The starting design is an antibody Fv set against a largely helical patch of an Aip3p/Bud6 N-terminal domain-containing protein from Agaricales. All structures and binding outcomes here are model predictions, not measurements.

Target: MYASYSTPAPSSRTSTSSTNTNNSSGYNGSQKSLAPGDVPTLVHNLLSSTKQLQEILRQWSLNQATESQVSDVYVQVGTEFNAIIGAFAYHQIDLSDIHSIPQELRTVLENCLAQEPSSEVFQSFAPEMKKIFYKLLKGLQSRQAAWRAVVNREAPSDSR

Starting design: VH: EVKLEESGGGLVQAGGSMKLSCVASGFEFSKFYMNWVRQSPEKGLEWVAEIKLKPRKYATHYAESVKGRFSISRDDSRSTVYLQMNNLRAEDTGIYYCTRTTVVRRFGFEYWGQGTSVTVSS VL: DIVLTQSPASLAVSPGQRATISCRPSESVSSNRIYYVNWFQQKPGQPPKLLIYANFYRFSGVPARFTGSGSGTDFSLNIHPMEEDDIAMYFCQQYFGDSYTFGGGTKLEIK

Modelled complex:
């Protein structure tokens, strides 16, 4: 597991956040009055979508996927990233050091997809994508202690 | 501010030719795919043509209804996209908009010009 | 080409109620749970305005009362609560294949 997050008792997990949210307006996770989705679930979904992004780009390089399909997985990553920023902001955990991740990914993908599809093009951009995903993972990992403090504060006070 | 301005429309007889232009500003034109979309009361919105970027050798795609009659082109140094329309038919009558799409985030068609009107008479 | 069948052609809805507009592609427009459907609003004398992209995501500045739903070959735009400012034509668009196609449009009116 690239990042490990847990949630307290099931009552806090009754919120089943749908990845189908339409989030293109000024909802950037700065609104504290909104109850976000479950943080461990949001992290899992984002990391899963970054794997999907790599795979769909690889398929594009083999003429097995369209630019449109790559682009839409990128949008899904961006939406899930914004949801995580909002969820951590709701719990007063700052992620400002990785706010640039969506733009960094966009720049790599714009340059890659402008080229003719080929394995050589994919291989030339893959290291830069891996660096960006590593930056994302390290940013989430460096907040694990802060997240555990949130979980402990919200856990039932009873001894187990 | 993104701005797209179409021109070159007007009245033309069936079988005739016409060339539309769209001048773009407010963005790095050479980084965006460009499109033409037309609209008529009878057929609503119809995508017409797309032109890609220089590294893609300015590859083009056309709607089946215009293939072989229309030609899209671009001049990146003038931030201008063109639509050459030949062998015009009555069903080509409509308002022609230019729009851009991105290589990534294919929620393109987000910026449209005012359109230029094309009327094809018999 | 993928044909998009919109229904109804015209719809009248009272303010505060739900408007639902259907878009049915002739073949699937989804892959890997990504849905290649956009929705546009067009008011008289104006060019179209993007509302929803990838079936689910509101474009910047679009109110939360606009939502997209559906999968496979059956997609919907929902407007709830309906407001007088929402009187317009609405178009779906697909971008799954090599081309873009639009639905025939739905006229939304106040009842």
């Amino acid at each position: 597991m690239y990042a490990s997050y847990s949630t307290p008792a099931p009552s806090s997990r009754t919120s089943t956040s749908s990845t189908n949210t339409n989030n293109s307006s000024g909802y950037n996770g700065s609104q504290k009055s909104l109850a976000p989705g479950d943080v461990p679930t949001l992290v899992h979904n984002l990391l899963s979508s970054t794997k999907q992004l790599q795979e769909i780009l690889r398929q594009w390089s083999l003429n097995q996927a369209t630019e449109s399909q790559v682009s839409d997985v990128y949008v899904q990553v961006g939406t899930e990233f914004n949801a995580i920023i909002g969820a951590f902001a709701y719990h007063q955990i700052d992620l400002s050091d990785i706010h640039s991740i969506p733009q960094e990914l966009r720049t790599v993908l714009e340059n890659c997809l402008a080229q003719e599809p080929s394995s050589e093009v994919f291989q030339s951009f893959a290291p830069e994508m891996k660096k960006i995903f590593y930056k994302l993972l390290k940013g989430l990992q460096s907040r694990q202690a802060a997240w555990r403090a949130v979980v402990n504060r919200e856990a039932p006070s009873d001894s187990r | 501010e993104v701005k797209l301005e179409e021109s070159g429309g007007g009245l033309v007889q069936a079988g005739g030719s016409m060339k539309l232009s769209c001048v773009a500003s407010g963005f790095e034109f050479s980084k965006f795919y460009m499109n033409w979309v037309r609209q008529s009361p009878e057929k609503g919105l119809e995508w017409v043509a797309e032109i890609k970027l220089k590294p893609r050798k300015y590859a083009t795609h056309y709607a089946e209804s215009v293939k072989g009659r229309f030609s899209i082109s671009r001049d990146d140094s003038r931030s201008t996209v063109y639509l050459q329309m030949n062998n015009l038919r009555a069903e080509d009558t409509g308002i022609y908009y230019c729009t851009r799409t991105t290589v990534v985030r294919r929620f393109g068609f987000e910026y449209w010009g005012q359109g230029t009107s094309v009327t094809v008479s018999s | 080409d993928i044909v998009l069948t919109q229904s109804p052609a015209s719809l009248a809805v009272s303010p505060g109620q739900r408007a639902t507009i259907s878009c049915r592609p002739s073949e699937s427009v989804s892959s890997n749970r990504i849905y290649y459907v956009n929705w546009f609003q067009q008011k008289p004398g104006q060019p179209p305005k993007l509302l929803i992209y990838a079936n689910f995501y509101r474009f910047s500045g679009v109110p939360a009362r606009f939502t997209g739903s559906g999968s496979g070959t059956d997609f919907s735009l929902n407007i709830h609560p309906m407001e007088e400012d929402d009187i317009a034509m609405y178009f779906c668009q697909q971008y799954f294949g090599d081309s873009y196609t639009f639905g025939g449009g739905t006229k939304l009116e106040i009842k």

HC and LC mark heavy- and light-chain residues, numbered sequentially along each chain. Residues without a prefix are the target's.

HC Y33, HC K52 and HC R56 converge on the target's E67, the first with a hydrogen bond and the others with salt bridges. In CDR-H3, HC V103 touches L113, while HC V104 lies against S71, Y74, L109 and E110. The light chain covers D72, Q76 and T79. This design is the first incumbent, and each variant is built on and compared with the incumbent of the moment.

LC S60T is predicted to be harmless. Neither serine nor threonine at this CDR-L2 position keeps a steady contact with the target, so the extra methyl has little to act on. The incumbent stays.

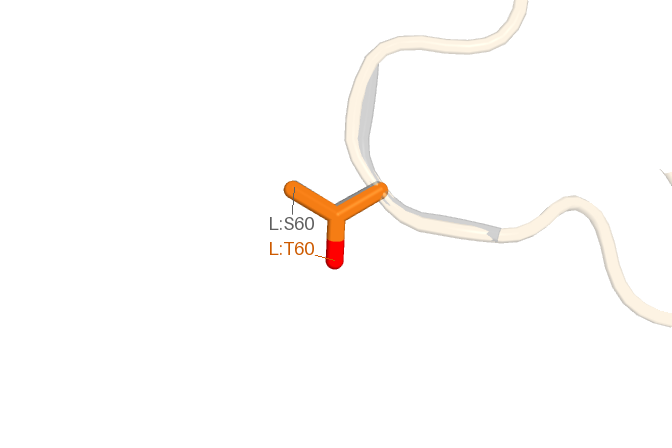
LC S60T, with the old binder laid onto the new pose, old side chain gray and new orange; target residues, blue in these close-ups, are too distant to be drawn. These views use one predicted model apiece and draw its polar contacts as dashes; the text follows the consensus of the predictions, so the two can differ.

HC V103L also comes out harmless in the prediction. Where valine touches only L113, leucine reaches E110 and A114 too, and its backbone hydrogen-bonds to E110. The pose shifts and HC K52 loses its salt bridge to E67, which may offset the gain. Valine stays.

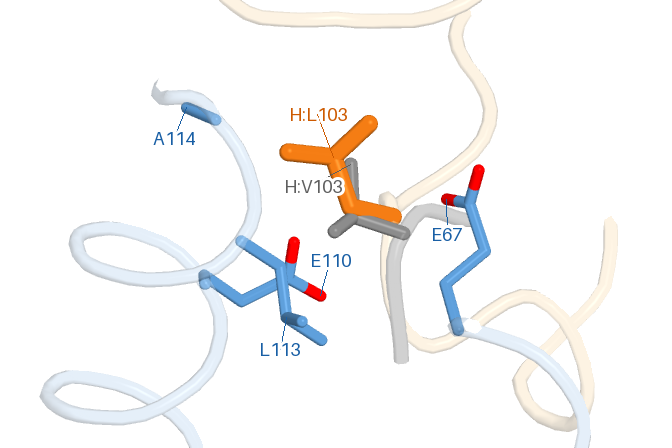
HC V103L with target E67, E110, L113 and A114.

HC V103P is predicted to be helpful. Proline keeps the L113 contact and adds A114, while further along the loop HC R106 settles against V75 and HC F107 against Y74. Since leucine also reaches A114 without benefit, the likelier explanation is that proline's ring holds CDR-H3 in a shape that suits these helices. This becomes the incumbent.

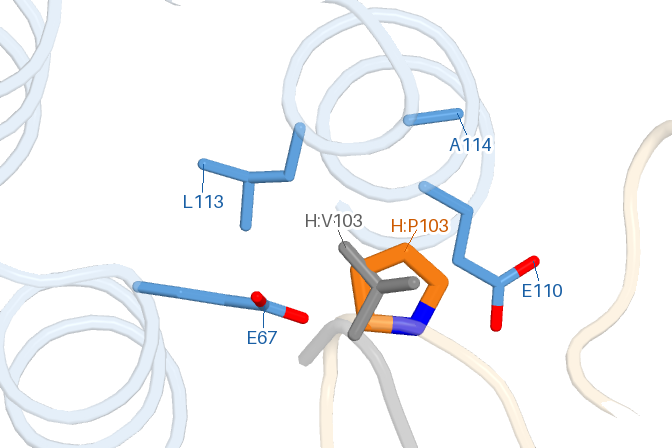
HC V103P with target E67, E110, L113 and A114.

The pair HC F107L/LC Y57G is predicted to be harmless. HC F107 rests on the target's Y74 and R106, and LC Y57 hydrogen-bonds to T79 and lies against T79 and N82. Neither replacement holds a steady contact. The contacts don't explain why losing these aromatics costs nothing, and the pair is not adopted.

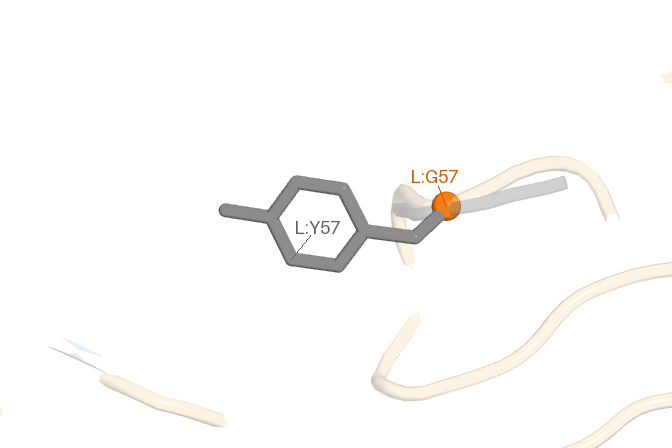
LC Y57G, with the old binder laid onto the new pose and no target residue near enough to draw.

For HC Y33K/P55N, the prediction is very harmful. In the incumbent, the CDR-H1 tyrosine hydrogen-bonds to and leans on E67, and the CDR-H2 proline touches Q115. The variant has no reliable docking arrangement, so there are no new contacts to read. Lysine might seem a natural partner for glutamate, but it gives up the ring and adds charge where HC K52 and HC R56 already gather. Either substitution could be responsible, and both are dropped.

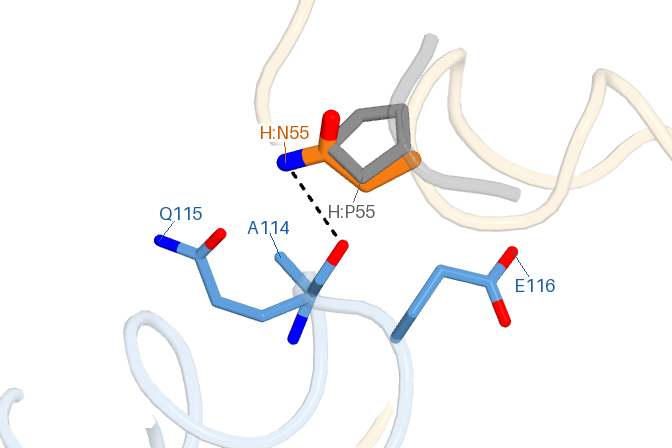
HC P55N with target A114, Q115 and E116.

HC R56F/LC F56K is predicted to be harmful. The arginine forms salt bridges with E67 and E116, whereas phenylalanine only grazes L113, A114 and Q115. The new LC lysine brushes T79 from a position that had no steady contact. Hydrogen bonds appear from HC K31 to N111 and LC S31 to D72, but E67 loses the HC K52 salt bridge and HC Y33 packing, and HC V104 leaves Y74. Stripping partners from E67 is a plausible cause, though the pairing prevents firm attribution. The incumbent stands.

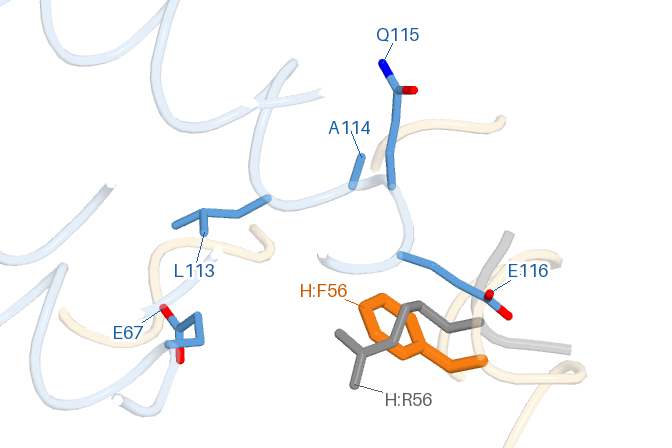
HC R56F with target E67, L113, A114, Q115 and E116.

With LC I34M, the predicted effect is harmless. Methionine in this CDR-L1 position keeps isoleucine's contacts with D72 and V75 but lets go of Q76. Elsewhere, HC K31 gains a hydrogen bond to N111 and HC Y33 stops packing against E67. It looks like an even trade, and isoleucine remains.

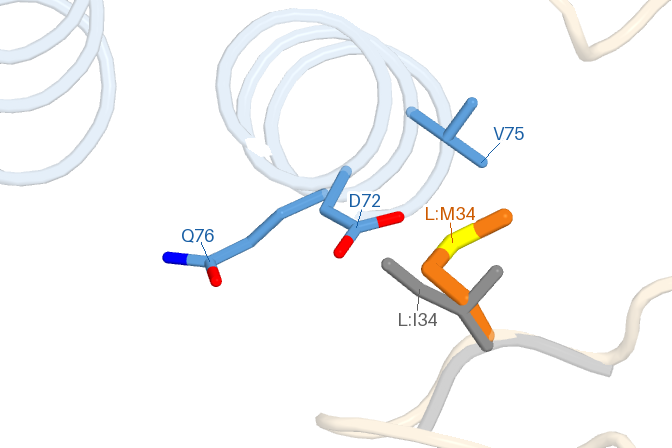
LC I34M, with the old binder laid onto the new pose, beside target D72, V75 and Q76.

HC P103K/LC Y36F is predicted to be very harmful. It replaces the proline on L113 and A114 with a flexible, charged side chain and removes the tyrosine hydroxyl that hydrogen-bonds to D72. Both are chemically plausible losses, but the variant's placement is too uncertain to interpret and the blame can't be divided. Neither is kept.

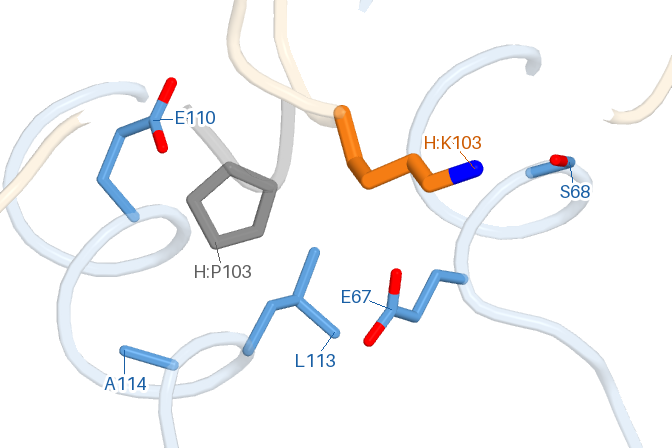
HC P103K with target E67, S68, E110, L113 and A114.

HC P55A is predicted to be very helpful. Proline touches Q115, and alanine touches E116 as well. Its neighbor HC R56 gains a hydrogen bond to the Q115 backbone, and HC K31 gains one to N111. Removing the ring probably lets CDR-H2 fit closer to the target's loop. The earlier asparagine also removes the ring, but it is larger than alanine and comes with HC Y33K, so it is no clean comparison. The alanine variant takes over as incumbent.

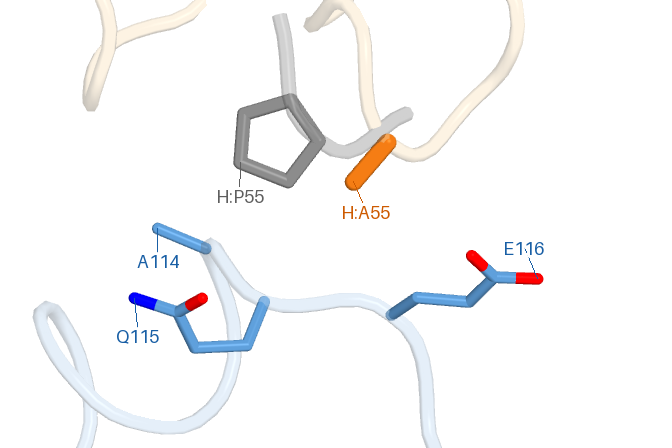
HC P55A with target A114, Q115 and E116.

On its own, HC R56L is predicted to be very harmful. Arginine now bridges to E67 while hydrogen-bonding to the backbone of L113 and Q115. Leucine can do neither and makes only glancing contact with L113 and Q115. HC K31 also slips off A114, and HC A55 off E116. This isolates the arginine's contribution and suggests that the site needs a long, positively charged hydrogen-bond donor. Arginine stays.

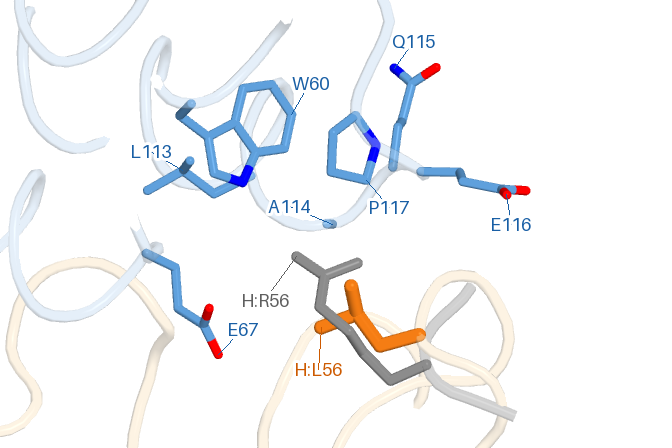
HC R56L with target W60, E67, L113 and A114 through P117.

The prediction for HC K52H/R56M is likewise very harmful. Both original residues form salt bridges with E67. Histidine makes no steady contact, and methionine lies against E67 without the charge or the hydrogen bonds to the target's backbone. HC P103 also moves onto E67, but nonpolar contact seems a poor replacement for charge pairing. Losing the arginine could be enough to explain this, so the histidine's share is unknown. The incumbent holds.

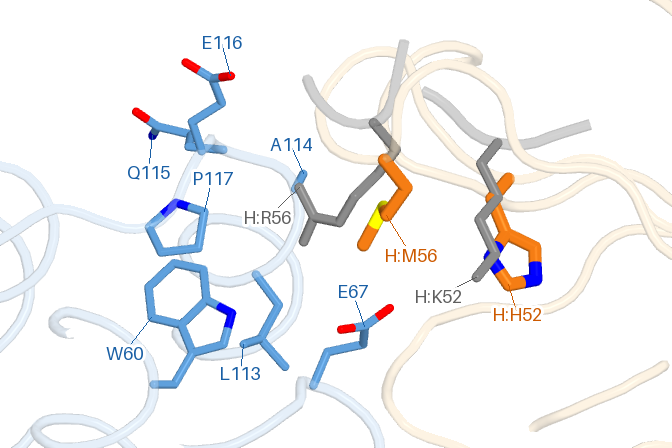
HC K52H/R56M with target W60, E67, L113 and A114 through P117.

HC R106V is predicted to be helpful. The arginine's contact here is packing against V75, with no salt bridge. Valine keeps that contact and adds a backbone hydrogen bond to S71, while HC R105 gains a hydrogen bond to S68. LC Y57 loses its packing on T79. A compact hydrophobic side chain probably suits V75 better and lets the loop settle along the helix. This is the new incumbent.

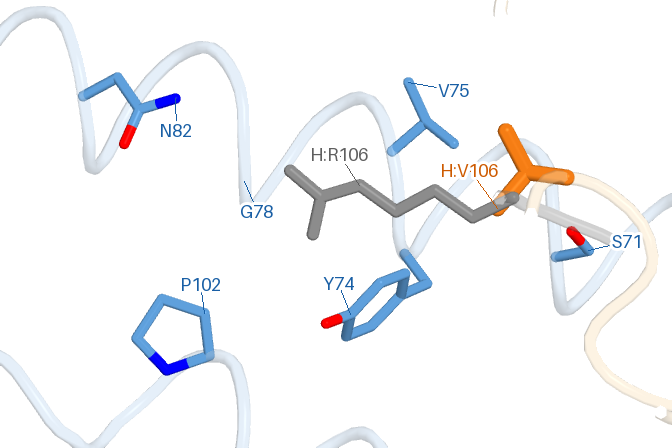
HC R106V with target S71, Y74, V75, G78, N82 and P102.

Together, HC L53I/T102S are predicted to be helpful. Isoleucine in CDR-H2 sits on A114 just as leucine does. Serine in CDR-H3 keeps threonine's hydrogen bond to the target's E110 but no longer packs against it. The pose shifts, yet these contacts offer no clear reason for the gain, and neither substitution can be credited alone. Both are carried forward.

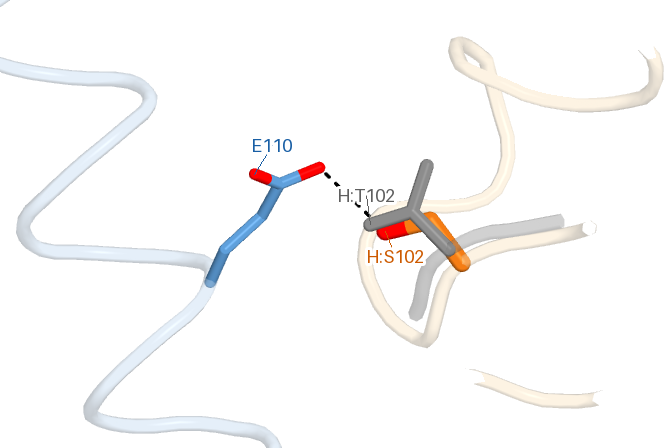
HC T102S, with the old binder laid onto the new pose, beside target E110.

LC F56N is predicted to be harmless. In the current pose the phenylalanine touches T19 and N20, in a loop near the target's N-terminus, while asparagine has no steady partner. That contact apparently contributes little, and the incumbent is unchanged.

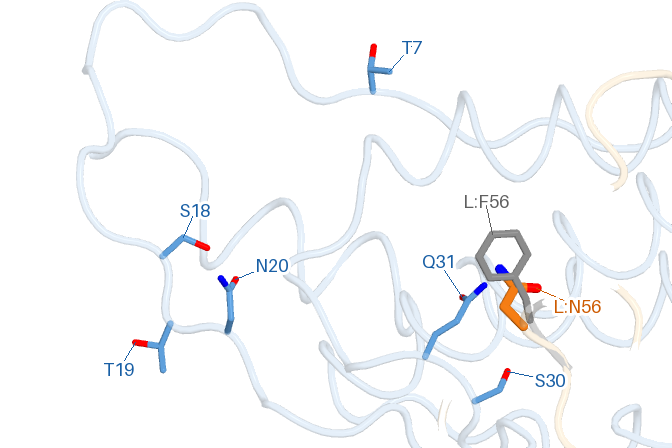
LC F56N with target T7, S18, T19, N20, S30 and Q31.

HC F107R/LC N32D is predicted to be very harmful. Phenylalanine lies on the target's Y74 and R106, whereas arginine leaves Y74 and puts its positive charge beside that same R106. In CDR-L1, asparagine hydrogen-bonds to D72, but aspartate makes no steady contact. CDR-H3 rearranges, picking up Y74 through HC V104 and HC V106 but losing the bond from HC R105 to S68. Each substitution introduces a like charge, so repulsion is a reasonable inference, although their shares can't be separated. Both are discarded.

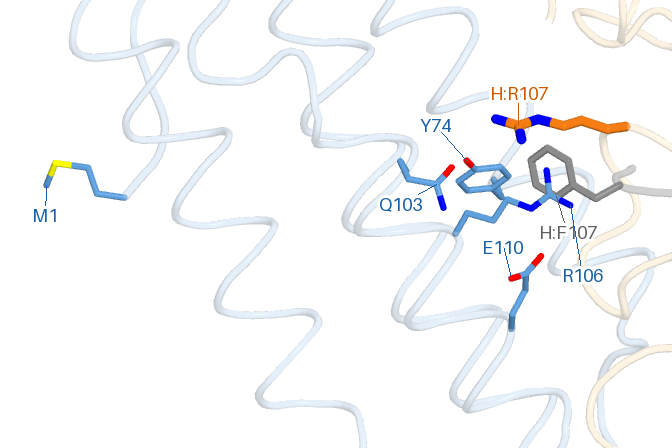
HC F107R with target M1, Y74, Q103, R106 and E110.

The best design overall is therefore HC L53I/P55A/T102S/V103P/R106V with the original light chain. It is predicted to bind far better than the start, with a confidently modelled interface.

Final design: VH: EVKLEESGGGLVQAGGSMKLSCVASGFEFSKFYMNWVRQSPEKGLEWVAEIKIKARKYATHYAESVKGRFSISRDDSRSTVYLQMNNLRAEDTGIYYCTRTSPVRVFGFEYWGQGTSVTVSS VL: DIVLTQSPASLAVSPGQRATISCRPSESVSSNRIYYVNWFQQKPGQPPKLLIYANFYRFSGVPARFTGSGSGTDFSLNIHPMEEDDIAMYFCQQYFGDSYTFGGGTKLEIK

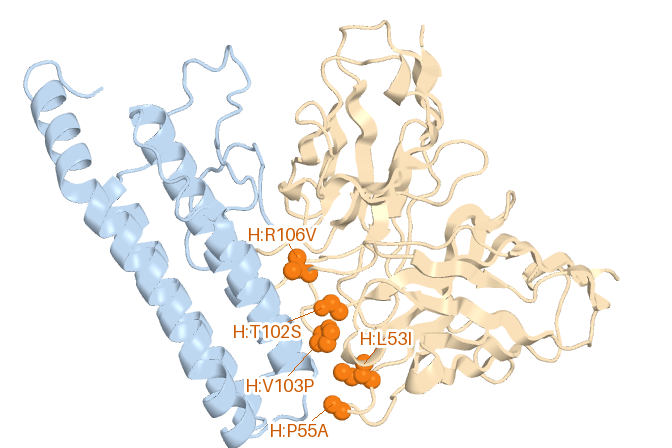
The final complex, target pale blue and binder pale orange, with side chains that differ from the start shown as orange spheres.

For this target, the predictions favor arginine at HC 56, pairing with E67 and hydrogen-bonding to the backbone of L113 and Q115. Every variant that makes it hydrophobic fares worse. Beside it they favor a small alanine at HC 55 against Q115 and E116, and the final interface keeps HC Y33 on E67.

In CDR-H3, they favor proline at HC 103 over L113 and a compact hydrophobic residue at HC 106 on V75. HC V104 packs between those sites, and a hydroxyl at HC 102 meets the target's E110. The light chain offers D72 neutral hydrogen-bond donors at LC 31, 32 and 36, though none is tested alone. The CDR-L2 contacts look more dispensable.

The main thing to avoid is leaving E67 and the nearby backbone without their arginine. On the weaker evidence of paired substitutions, the predictions also argue against lysine at HC 33 or HC 103, an acid facing D72, and added positive charge facing the target's R106.